Researcher: The target is a DsrE family protein from Acidithiobacillaceae: MQWTVLIRSVAGSESNPVLHALRTAIAALADDIQVKVFFLEAAVEVLRSGAQTAHAVHHDLLAEIRELGGEIHVIVLPNDAGDPFLPGVKIGNMATLVRSMKSSDQVISF

The starting antibody Fv is: VH: EVQLVQSGAEVKKPGSSVKVSCKASGGTLSDYAISWVRQAPGQGLEWMGGIVPIYGKINYAQKFQGRVTITADESTSTAYMELSSLRSEDTAVYYCARGDPDTSELDIWGQGTLVTVSS VL: NFMLTQPHSVSESPGKTVTISCTRSSGNIIESFVYWYQQRPGSAPTTVIYRNRFRPSGVPDRFSGSIDSSSNSASLTISGLKTEDEADYYCQSSDSRTDNVVFGGGTKLTVL

The two are predicted to dock like this:
């Protein structure tokens, strides 16, 4: 069984959808569900290696997802000029995302 | 079920080249990473390089840079590895292995091809 | 690149549990996934663990994989050892920047 988890929302908002998405992924992995997490749009800033102070809790959860065998993907424009992403993050494209969604039993957007 | 079927054993002289083929049956190579791994007698596994057609990417281990060429023919679902300037220490079993292009997994292995380099 | 260090050999009795370690020399073990392969003499390797802890179909649940970030290592654990488990075991990871593949040196498991 596989899930695709999409994360587009800004981290640190009142609802904190990034936090909930990451905890959902960990719970699924703990239930032996394969999980591919895709960061899009504003959410990609969580994955920047220089964002440690602002996103320390998210970085800890990402490390846990990786330890449990979950994949972390980011989709950015080709001219992305931001800080490098955390080690172990895969830079993909929309075709990568569509392939993941087609092979998944659940697609969950945050 | 997908199988990787490799070309048969070869005996080569020093200084020559060998080209080993790896054909996917029951599936395709175009959506996968293909690695070449060798194992000398009594020794461990040694990665030589790989190709990821979906990303247009070819990597070679530094040790083999300049001597190894890895290609894929997607129309025949066949990958190739050519090793040039053969030496006796290149005597080994050569494996191809297929895996997920995003995770560097090697989930299906070919049966291996023995290449013997002797005078 | 980094190196993956495994013990050269381990042995244990049938029915017991063995753990094979795989320690990464530089960088962080969680940067890339760890895979485990079983190889019997004269045969190609076969996957027993992928993406740190998952088992392919047909691999018994007495095989398990884990990551220990504090020791920068991965482990393959085989419980309820059987004589057919006697084989060489390799861990594998990759360089997250280049996707170059790295194998451990291999561990010979003897079931006495």

Modeller: Every structure and binding outcome here is a prediction, with no measured affinity behind it.

Researcher: Numbering sequentially along each chain, the first step is light Y50I+S96D. What happens?

Modeller: Predicted binding is improved, and this becomes the template. Light framework position 50 gives up its hydrogen bond to target Q34, and light R51 loses one to the target G69 backbone. In CDR-L3, light S96 only grazes target P87 and G88, whereas D96 hydrogen-bonds to the G88 backbone. That bond may outweigh the losses, but neither mutation is tested alone.

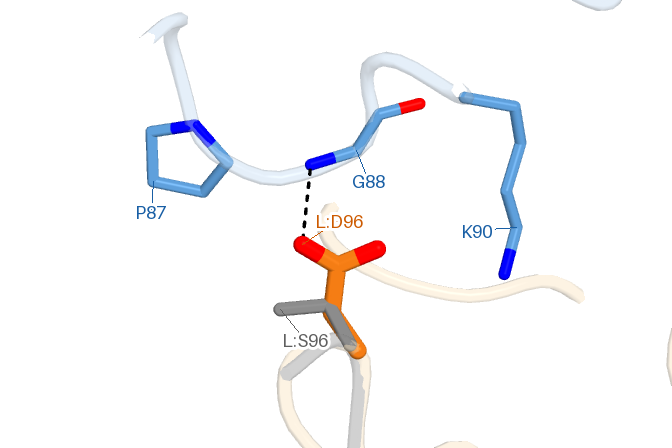
Light S96D beside target P87, G88 and K90, with the old side chain gray, the new one orange and target residues blue. Here and below, any dashes link polar atoms that lie close in one sampled model; the description keeps to bonds found in a majority of the models.

Researcher: What about light R51Y+F54H, in CDR-L2?

Modeller: The modelled interaction gets weaker, so the template stays. Light R51 forms a salt bridge with target E71 and a hydrogen bond with Q34, while light F54 lies against target L29, D32, I33, Q34 and G69. The mutant sits differently, with light Y51 on target I91 and light H54 on target P84, F85 and I91. The original pair probably helps set the antibody's position.

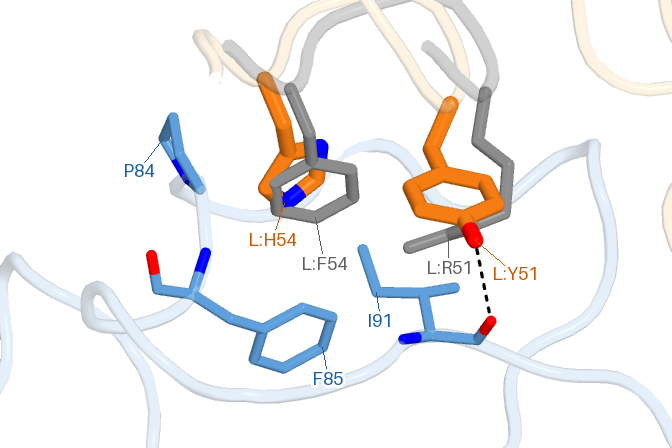
Light R51Y+F54H near target P84, F85 and I91, with the old binder laid onto the new pose.

Researcher: And heavy Y55N with light R53L+F54H?

Modeller: Predicted binding is greatly reduced, and none is kept. In the template, heavy Y55 hydrogen-bonds to target T96. Light R53 pairs with target D32 and hydrogen-bonds to the L29 and L68 backbones, which a leucine side chain cannot do. The mutant cannot be placed reliably, so its contacts are unknown.

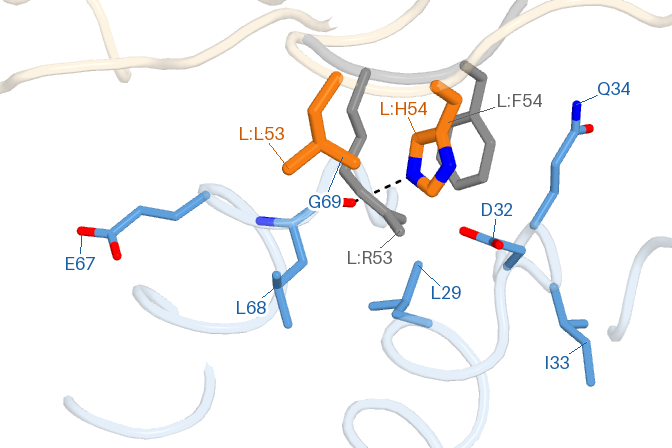
Light R53L+F54H with target L29, D32, Q34 and L68.

Researcher: What does heavy D31N+Y32H do in CDR-H1?

Modeller: It is superior by the score and becomes the template. Neither original residue holds a steady contact. Heavy N31 now brushes target R99, heavy H32 remains unengaged, and heavy D100 loses a salt bridge to target K36. These contacts do not explain the gain.

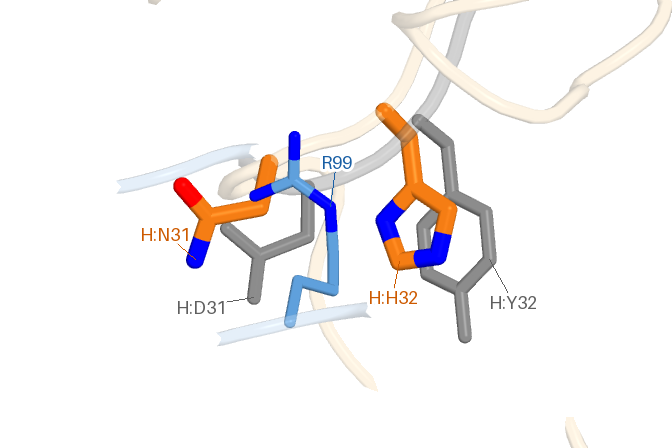
Heavy D31N+Y32H with target R99.

Researcher: How does light I30G+F54Q+S94E fare?

Modeller: The predicted effect is negative, so the template stands. Light E94 gains a salt bridge to target K90, where serine had no stable contact. However, light G30 loses the isoleucine's packing on target A63, and light Q54 only skims the patch that phenylalanine covered. The lost packing plausibly costs more than the charge pair returns.

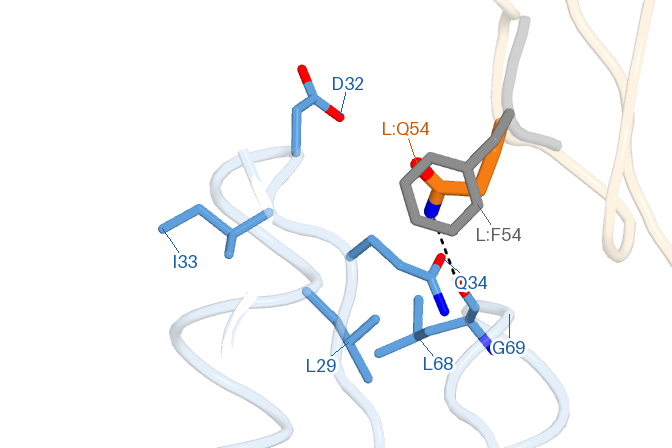
Light F54Q among target L29, D32, I33, Q34, L68 and G69.

Researcher: What comes of light I30Y+F33Q, in CDR-L1?

Modeller: Predicted binding is reduced, and both are dropped. Light Y30 loses target A63 and just reaches R66. Light F33 rests on target G69, G70 and E71, while glutamine keeps G69 and hydrogen-bonds to the G70 backbone. The heavy chain gains contacts with target K36, T96 and R99, but these apparently do not offset the lost packing.

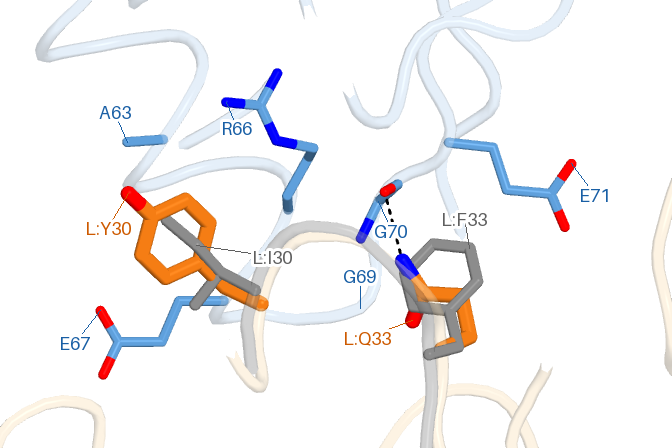
Light I30Y+F33Q near target A63, R66, G69, G70 and E71.

Researcher: And heavy Y55Q with light R53H+F54W?

Modeller: That is inferior by the score, leaving the template in place. Heavy Q55 loses the bond to target T96. Light H53 retains target L68 but lacks the D32 salt bridge and the L29 backbone bond. Light W54 still covers target D32, I33 and Q34 and bonds to the L68 backbone, but leaves L29 and G69. Any of these losses could contribute.

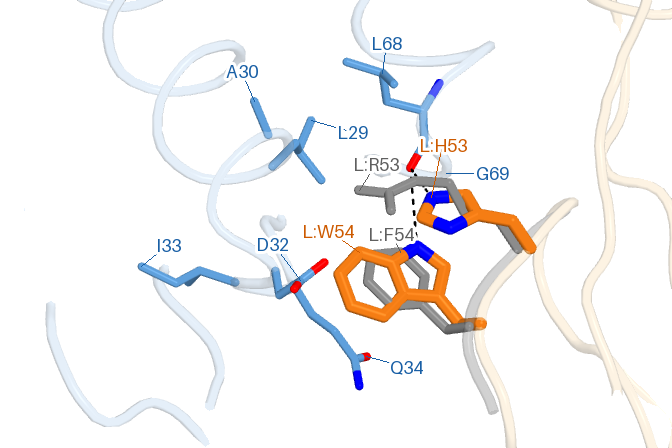
Light R53H+F54W beside target L29, D32, I33, Q34 and L68.

Researcher: What happens with light E31W+S32H+R97S?

Modeller: The modelled interaction gets stronger, and all three enter the template. Light E31 packs only against target P87. Tryptophan spreads across target L62, A63, R66 and P87, and its backbone hydrogen-bonds to R66. Light H32 newly grazes target R66, light 97 has no lasting contact either way, and light R51 regains its bond to target G69. A broad ring covering nonpolar surface is the likeliest explanation, though this step does not isolate it.

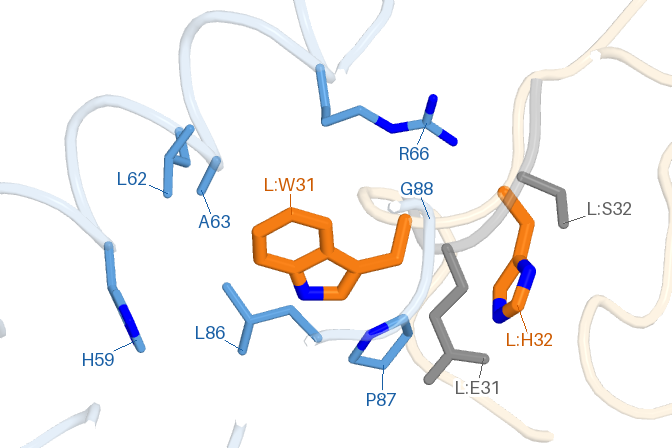
Light E31W+S32H with target L62, A63, R66 and P87.

Researcher: How about heavy P101Y with light R53F?

Modeller: The predicted effect is strongly negative, so neither carries forward. Heavy P101 lightly touches target R99 in the template, and light R53 ties together target L29, D32 and L68. No dependable arrangement emerges for the mutant. Phenylalanine lacks arginine's charge and hydrogen-bond donors, and replacing proline may also alter CDR-H3's shape.

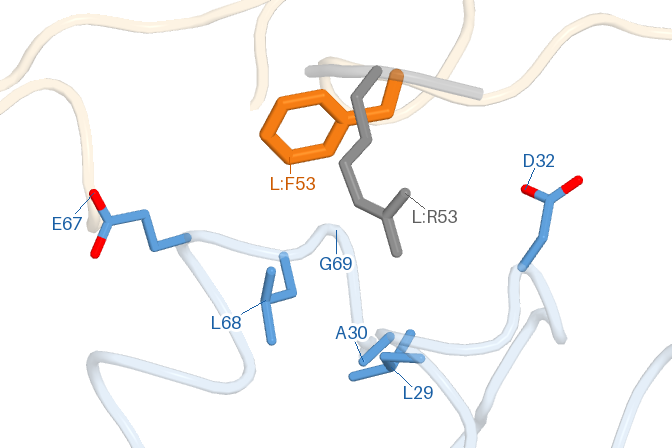
Light R53F with target L29, D32 and L68.

Researcher: And heavy T103H with light F33Y?

Modeller: It is far inferior by the score, and the template holds. Heavy H103 keeps threonine's packing on target E71 and adds a hydrogen bond. Light Y33 keeps the ring contacts while bonding to target R66 and the G70 and E71 backbones. Heavy N31 loses target R99, but the contacts do not account for so large a drop. Extra modelled hydrogen bonds need not mean a better design.

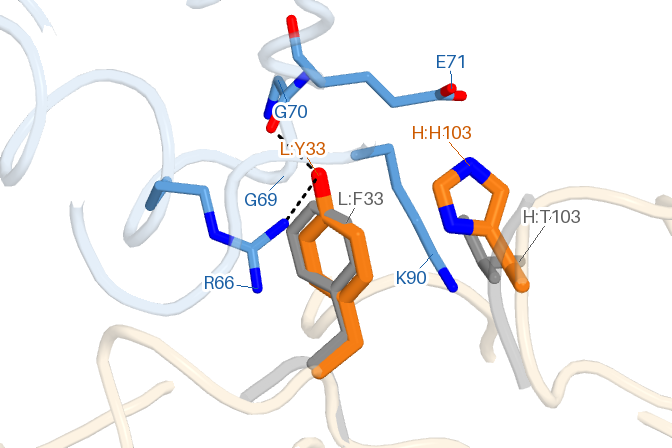
Heavy T103H and light F33Y near target R66, G69, G70 and E71.

Researcher: What does light W31I+H32E give?

Modeller: Predicted binding is reduced, so the template is retained. Light E32 trades a glancing contact with target R66 for a salt bridge to K90. Light I31 keeps only target P87, losing L62, A63 and R66. Isoleucine is hydrophobic but seems too small to span this patch.

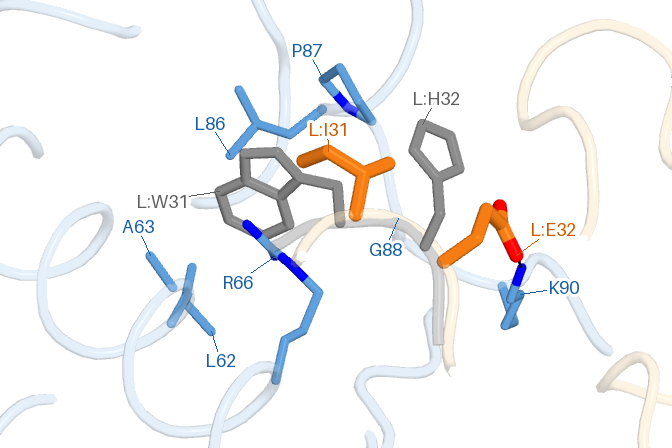
Light W31I+H32E beside target L62, A63, R66, P87 and K90.

Researcher: What about heavy Y55H with light R51I?

Modeller: The modelled interaction gets much weaker, and both are discarded. The mutant's placement is too uncertain to read contacts from. Isoleucine cannot reproduce light R51's salt bridge to target E71 or its hydrogen bonds to Q34 and G69. That is a plausible cause, although heavy Y55's bond to target T96 is also at stake.

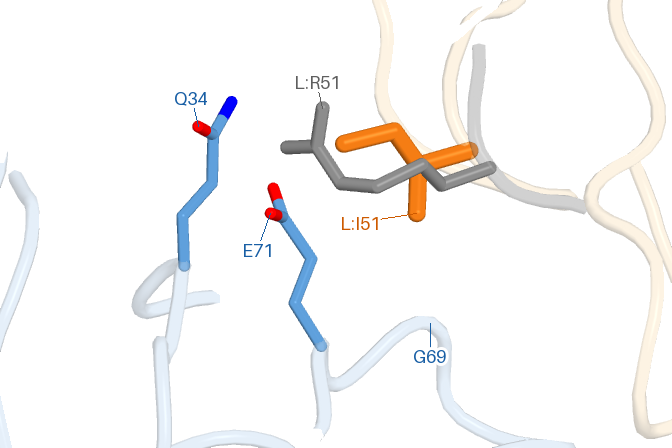
Light R51I with target Q34, G69 and E71.

Researcher: How does light I30G+W31Y do?

Modeller: The predicted effect is negative, and the template stays. Light G30 gives up packing on target E67, although light S69 gains a hydrogen bond there. Light Y31 holds target R66 and P87 but loses L62, A63 and the backbone bond to R66. Heavy D102 also leaves target H73. The smaller side chains probably cover too little surface.

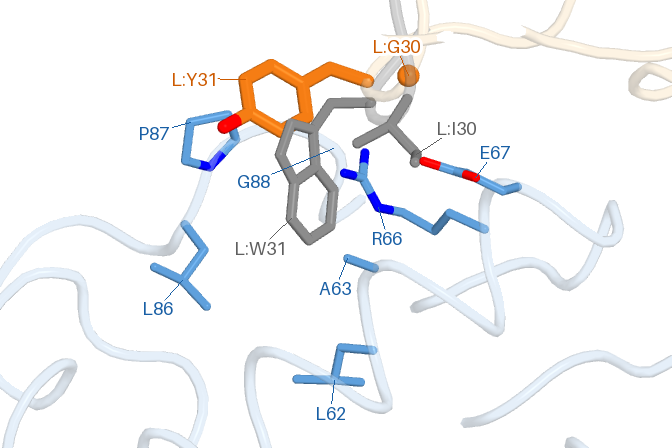
Light I30G+W31Y near target L62, A63, R66, E67 and P87.

Researcher: And light I30L+R53I?

Modeller: Predicted binding is sharply reduced, so neither is adopted. Light L30 rests on target E67 just as isoleucine does. Light I53 still touches target L68 but loses the D32 salt bridge and the backbone bonds, while light F54 slips off target D32 and I33. This points to the missing arginine, without proving it.

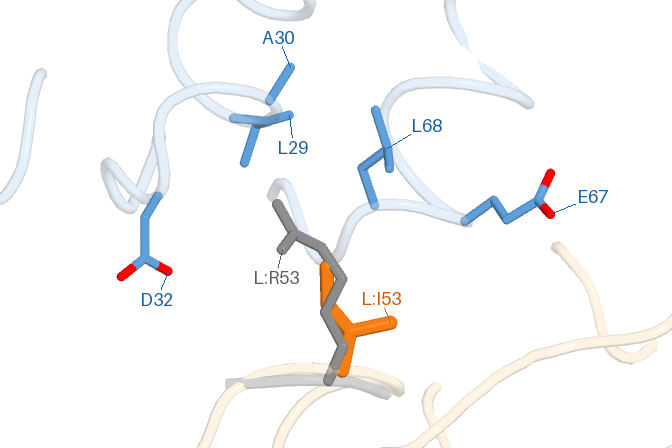
Light R53I beside target L29, D32 and L68.

Researcher: Which design is best overall?

Modeller: The one carrying heavy D31N+Y32H and light E31W+S32H+Y50I+S96D+R97S. It is far superior to the start by the score, with a confidently predicted interface: VH: EVQLVQSGAEVKKPGSSVKVSCKASGGTLSNHAISWVRQAPGQGLEWMGGIVPIYGKINYAQKFQGRVTITADESTSTAYMELSSLRSEDTAVYYCARGDPDTSELDIWGQGTLVTVSS VL: NFMLTQPHSVSESPGKTVTISCTRSSGNIIWHFVYWYQQRPGSAPTTVIIRNRFRPSGVPDRFSGSIDSSSNSASLTISGLKTEDEADYYCQSSDDSTDNVVFGGGTKLTVL

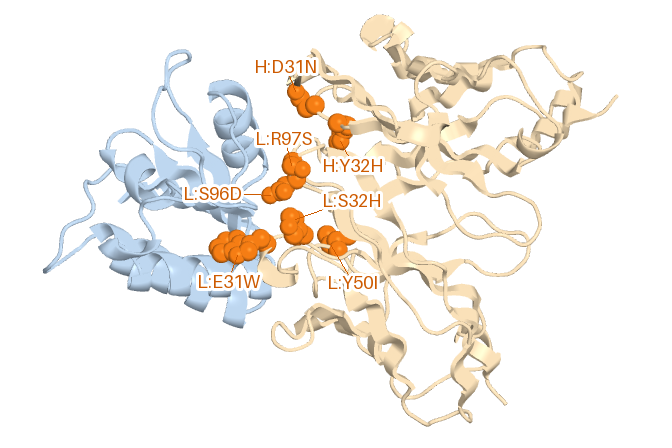
The final complex, with the target pale blue, the binder pale orange and side chains that differ from the start as orange spheres.

Researcher: What does this target want from a binder?

Modeller: The predictions favor arginines at light 51 and 53, pairing with target E71 and D32 respectively and bonding to nearby backbone. They favor packing around these: tryptophan at light 31 across target L62, A63, R66 and P87, phenylalanines at light 33 and 54 near target G69, and isoleucine at light 30. Supporting contacts join light N52 to the target R66 and E67 backbones, light D96 to target G88, heavy Y55 to target T96, and heavy D100 and D102 to target K36 and R99.

Since mutations come in groups, these individual preferences are inferences. The predictions argue against replacing either arginine, shrinking light W31, combining heavy T103H with light F33Y, or giving up packing for a salt bridge to target K90.